Biochemist: Which surface of this bacterial cold-shock protein does the nanobody cover? Both chains are numbered sequentially, without antibody conventions.

Target: MRRRGNLTGTVKWFNNKKGYGFIGREDGPDVFVHYSAILEEGYRSLSEGDFVEFDIVTGPKGPQAANVTKKKD

Starting nanobody: QVKLQQSGGGLVQPGGSLRLSCAASESFFSFIAMGWYRQAPGNQRELVATITFFGYTKYADSVKGRFTISRDNAKNTVYLQMNNLEPGDTAVYYCNLDRPLSGSRVLEYWGQGTQVTVSS

The two are predicted to dock like this:
């Protein structure tokens, strides 16, 4: 059963210069993430291997991450 | 191989405008991101603007409010509209497209470069 509100995943890669990357999941395809979806103040960035919590927003061009936060596991 | 053809540069006075174009030999649906970089002599190549497949944009602070990246998927062309140009915008401008590969990598394609010179 899906958790209400948030999904978790691990960042597969993120290009900090261009501001985008992908989050990997065990139970679904990789999900696109743009830096603007990161819920941090200051420089919004991710690194390969970061554990994250996020939502998926599905539009006409496919699923994308939203409300992305880094988690310490 | 993907071929990128750039056009639209040149010499312009301060305060003027130029529109750069970069046409790809393949459908833009093959790419997750497109963008523009620039390099002035003696400097590293720097990001100017990007637009992703999903329409998200990112701009260098130095060009925000003056430059606009856009694309025309029917023409497989990405554009950079440059307004209120300053001498500090003088550089060779390169378009760049990213093709996603499986795993955690992308394959980058670069255009040949277009000179923009801003001088009185």

Structural biologist: An aromatic face formed by the target's strands, including Trp13, Tyr20, Phe22, Phe32 and His34, bordered by loops carrying Lys18 and Lys61. All structures and outcomes here are model predictions, untested by experiment.

Biochemist: What does changing the binder's asparagine 96 to proline do?

Structural biologist: It is predicted to be damaging. Asn96, in CDR3, hydrogen-bonds to the target's Lys18. Proline cannot offer that side-chain bond and may distort the backbone; the mutant has no reliable placement.

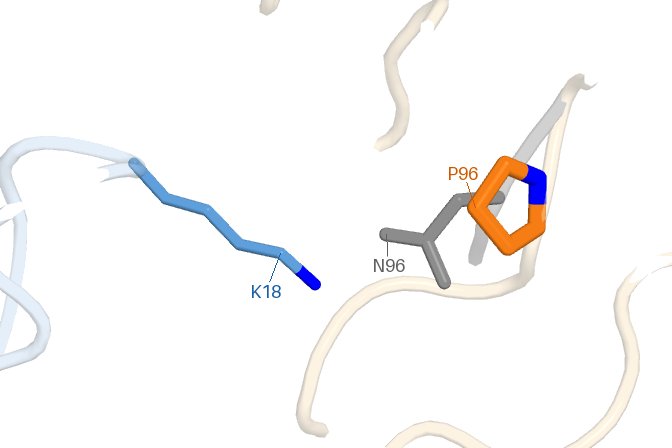
Asparagine 96 to proline near Lys18, overlaid on the earlier pose, with the old side chain gray, the new orange and target residues blue. These views use one predicted model apiece and draw its polar contacts as dashes; a bond that most other predictions lack is treated as absent in the text.

Biochemist: And tyrosine 56 to isoleucine, in CDR2?

Structural biologist: That comes out behind in the prediction. Tyr56 lies against the target's Phe32, His34 and Gln64, hydrogen-bonding to the last. Branched, nonpolar isoleucine may suit this partly polar spot poorly, though its pose is uncertain.

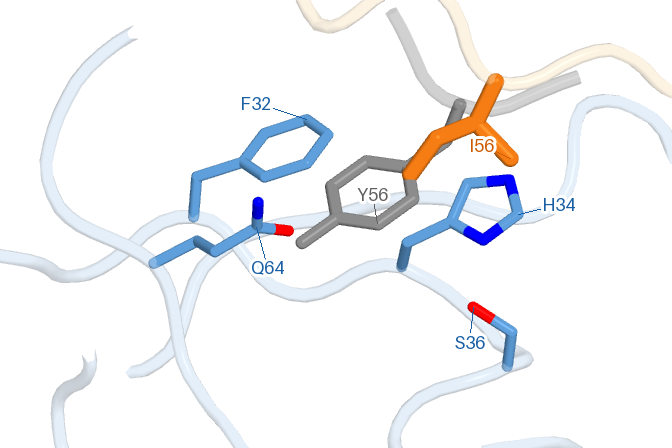
Tyrosine 56 to isoleucine beside the target's Phe32, His34 and Gln64.

Biochemist: What about threonine 50 to valine, phenylalanine 54 to methionine and serine 104 to threonine together?

Structural biologist: They are predicted to be tolerated, with no real gain. In CDR2, Val50 still meets the target's Lys18, and Met54 keeps phenylalanine's contacts with Phe32, Lys61, Gly62 and Gln64. In CDR3, Thr104 only grazes Trp13, where serine rested. Other contacts come and go, and the starting sequence remains the working design.

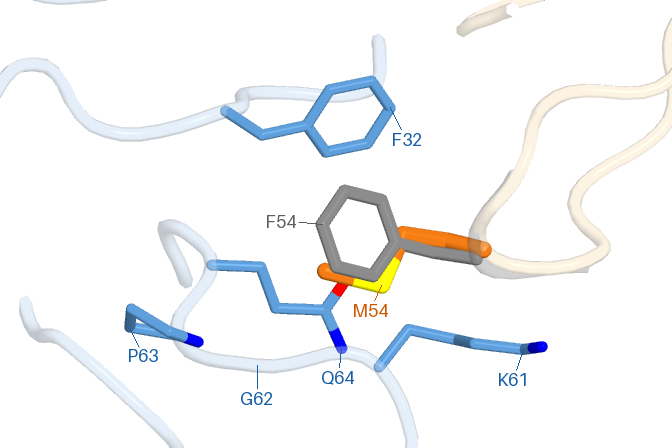
Phenylalanine 54 to methionine among the target's Phe32, Lys61, Gly62 and Gln64.

Biochemist: Aspartate 98 to isoleucine?

Structural biologist: The calculation disfavors it. This CDR3 aspartate forms a salt bridge with the target's Lys18 and a hydrogen bond with Tyr20. Isoleucine can make neither, which probably explains why no convincing complex emerges.

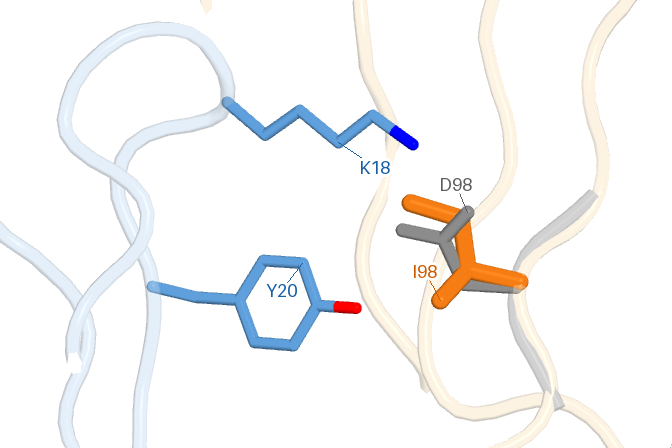
Aspartate 98 to isoleucine, overlaid on the earlier pose by the target's Lys18 and Tyr20.

Biochemist: How does proline 100 to leucine fare, in the same loop?

Structural biologist: It is predicted to improve binding greatly. Proline has no lasting target contact, whereas leucine reaches Phe22, plausibly shielding that ring from water. The binder's Gly103 also gains a backbone hydrogen bond to the target's Lys12, so the loop may settle differently. This becomes the working design.

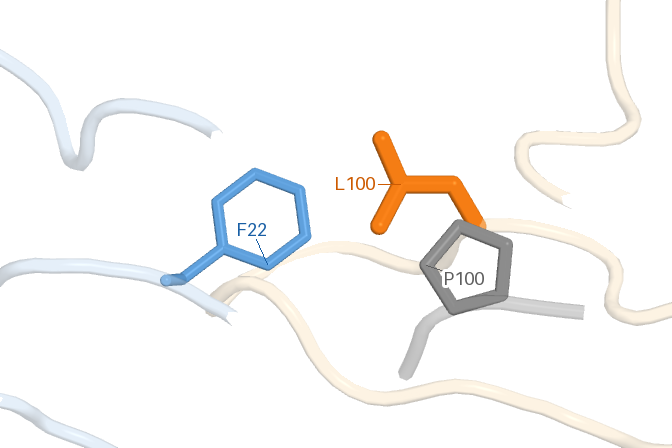
Proline 100 to leucine beside the target's Phe22.

Biochemist: Suppose we add alanine 33 to serine, phenylalanine 54 to tryptophan and serine 104 to arginine?

Structural biologist: That mutant comes out far behind in the prediction, without a dependable pose. Ala33, in CDR1, touches the target's Tyr20, and Phe54 sits against Phe32. Ser104 now contacts Phe22 and hydrogen-bonds to Asp30 and, through backbone, Trp13. Larger side chains could crowd these sites, but no single replacement can be blamed.

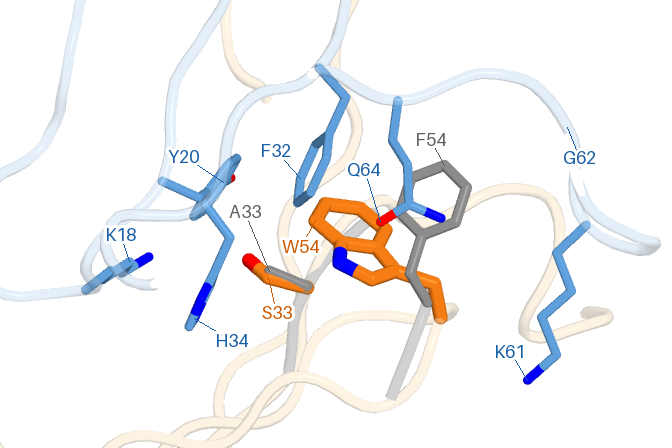
Phenylalanine 54 to tryptophan and alanine 33 to serine, overlaid on the earlier pose near the target's Tyr20, Phe32 and Gln64.

Biochemist: And tyrosine 56 to asparagine?

Structural biologist: This is predicted to be advantageous and joins the working design. Asparagine keeps the contact with the target's His34 but gives up those with Phe32 and Gln64, so contacts alone don't explain the gain. Given isoleucine's earlier result, polarity may matter more here than bulk.

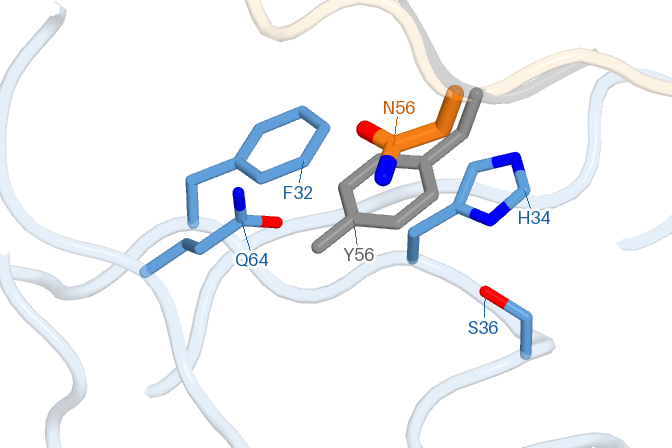
Tyrosine 56 to asparagine near the target's Phe32, His34 and Gln64.

Biochemist: What happens with alanine 33 to asparagine?

Structural biologist: It is predicted to impair binding severely. Alanine's methyl group rests on the target's Tyr20, and a larger, polar amide may not fit there. The mutant's position on the target is unresolved.

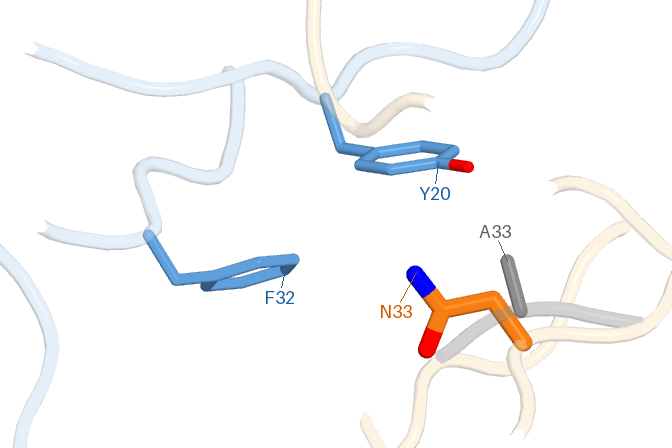
Alanine 33 to asparagine, overlaid on the earlier pose near the target's Tyr20 and Phe32.

Biochemist: And aspartate 98 to isoleucine in the present working design?

Structural biologist: It is strongly disfavored by the calculation. Aspartate still links the target's Lys18 and Tyr20, and again no trustworthy pose appears without it. The gains elsewhere apparently cannot compensate.

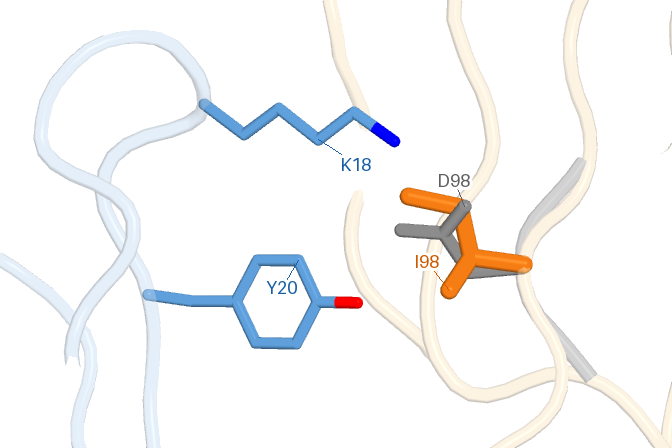
Aspartate 98 to isoleucine, overlaid on the working design's pose beside the target's Lys18 and Tyr20.

Biochemist: Take alanine 33 to methionine, threonine 52 to asparagine and serine 104 to tyrosine.

Structural biologist: Together they are predicted to be very damaging. The original residues fit against the target's Tyr20, Phe32 and Phe22, respectively. Crowding is plausible, as is loss of serine's bond to Asp30, but the complex is too uncertain to interpret and the effects are inseparable.

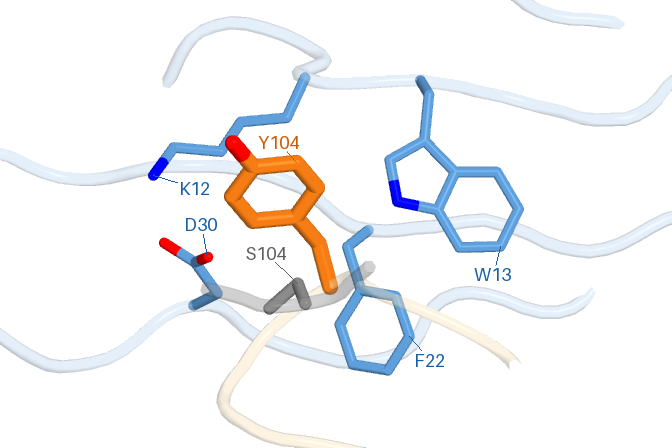
Serine 104 to tyrosine near the target's Trp13, Phe22 and Asp30.

Biochemist: How about alanine 33 to glycine, threonine 50 to valine and threonine 57 to isoleucine?

Structural biologist: This mutant comes out ahead in the prediction, and all three replacements are carried forward. Gly33 scarcely reaches the target's Tyr20, which the binder's Thr52 now contacts. Val50 stays against Lys18 but loses threonine's hydrogen bond to its backbone. Ile57, in CDR2, only brushes His34 and Tyr35, as threonine does. The binder's Leu47 and Phe53 lose links to Lys17 and Lys61. The binder may settle better around Tyr20, but the credit belongs to the group.

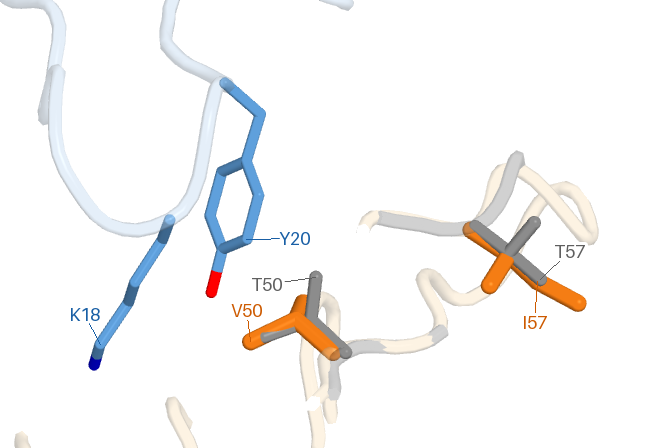
Threonine 50 to valine and threonine 57 to isoleucine, with the target's Lys18 and Tyr20.

Biochemist: Then threonine 52 to tyrosine, glycine 103 to alanine and valine 106 to tyrosine?

Structural biologist: The calculation heavily disfavors that combination. Thr52 nestles against the target's Tyr20 and Phe32, Gly103 makes its backbone bond to Lys12, and Val106 leans on Trp13. Each replacement adds bulk, perhaps too much, though with no credible pose the cause stays open.

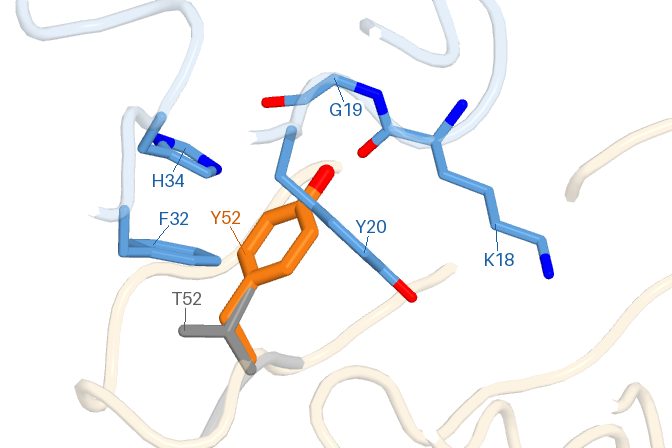
Threonine 52 to tyrosine, overlaid on the earlier pose near the target's Tyr20 and Phe32.

Biochemist: Valine 106 to threonine, alone?

Structural biologist: It comes out level in the prediction and is not kept. Threonine has nearly valine's shape and preserves this CDR3 contact with the target's Trp13, suggesting that a hydroxyl is acceptable there.

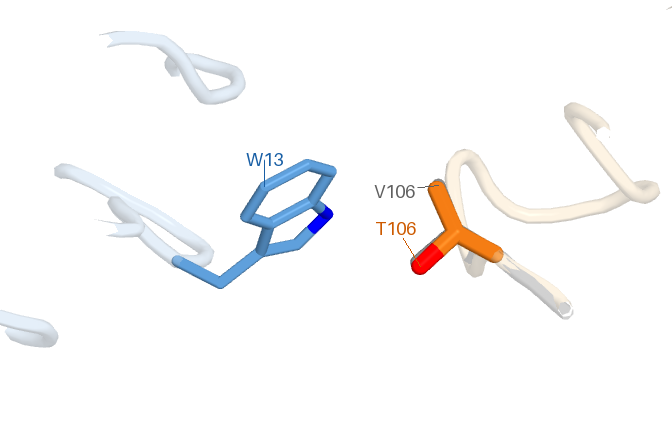
Valine 106 to threonine beside the target's Trp13.

Biochemist: What does phenylalanine 54 to glutamine do?

Structural biologist: It is predicted to impair binding sharply, with no well-defined complex. The ring lies among the target's Phe32, Lys61, Gly62 and Gln64. Since methionine keeps those contacts in an earlier combined mutant, nonpolar character probably matters more than aromaticity.

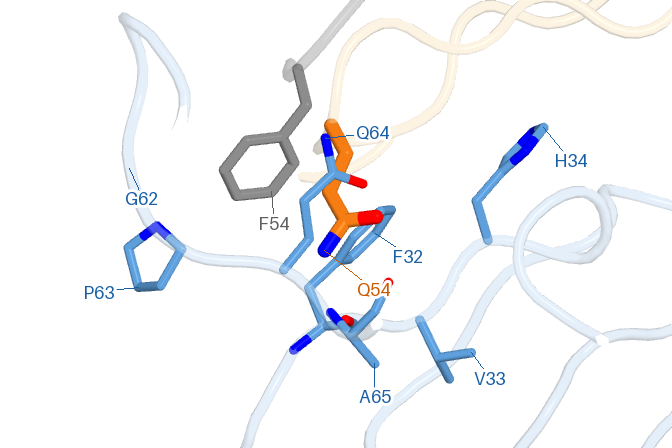
Phenylalanine 54 to glutamine near the target's Phe32, Gly62 and Gln64.

Biochemist: And methionine 34 to leucine, in CDR1?

Structural biologist: That is predicted to be tolerated, without benefit. Neither hydrophobic side chain engages the target persistently, and methionine stays.

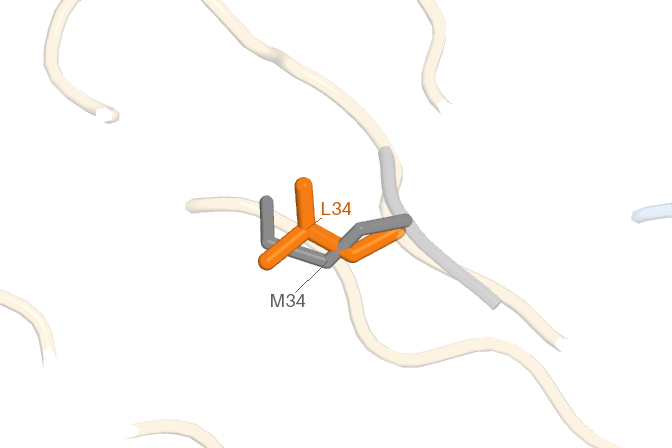
Methionine 34 to leucine, with no target residue close enough to draw.

Biochemist: Leucine 107 to glutamate, in CDR3?

Structural biologist: The calculation is indifferent to it. Neither residue holds a target contact, so the added charge seemingly finds no partner. Leucine stays.

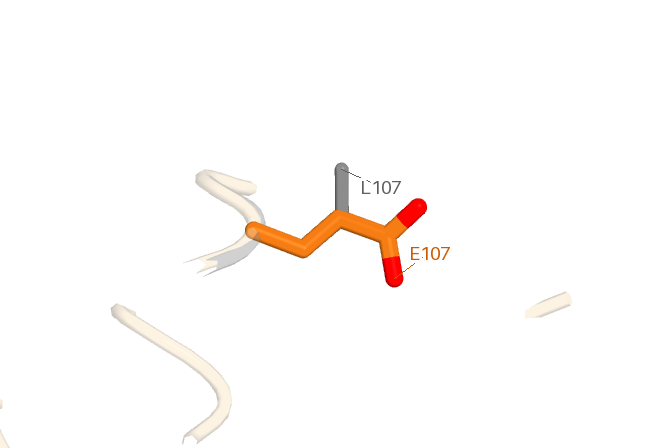
Leucine 107 to glutamate, with no target residue near enough to show.

Biochemist: Which design is best overall?

Structural biologist: The working design with Gly33, Val50, Asn56, Ile57 and Leu100. It comes out far ahead of the start, with a confidently predicted interface.

Final nanobody: QVKLQQSGGGLVQPGGSLRLSCAASESFFSFIGMGWYRQAPGNQRELVAVITFFGNIKYADSVKGRFTISRDNAKNTVYLQMNNLEPGDTAVYYCNLDRLLSGSRVLEYWGQGTQVTVSS

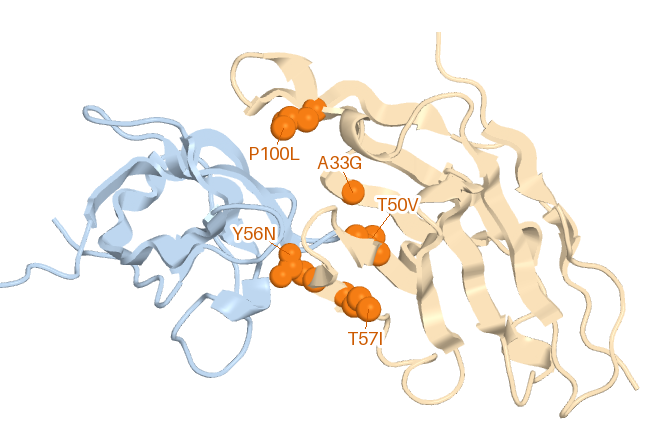
The final complex, with the target pale blue, the binder pale orange and the changed side chains as orange spheres.

Biochemist: So what does this target want from a binder?

Structural biologist: The predictions favor polar and acidic partners around its Lys18, supplied by the binder's Asn96, Asp98 and Glu108, although the last is never varied. On the aromatic face, they favor nonpolar side chains: leucine at binder position 100 against Phe22, and phenylalanine, or perhaps methionine, at 54 against Phe32. Position 56 does best with small, polar asparagine, which touches His34 and, in the final model, hydrogen-bonds to Gln64. Valine or threonine at 106 suits Trp13.

They also favor a very small residue at 33, by Tyr20. Keeping 52, 103 and 104 compact looks prudent, but that evidence comes only from combined mutants. The replacements to avoid, by these predictions, are those that remove Lys18's polar partners, make 54 polar, put isoleucine at 56 or add bulk at 33.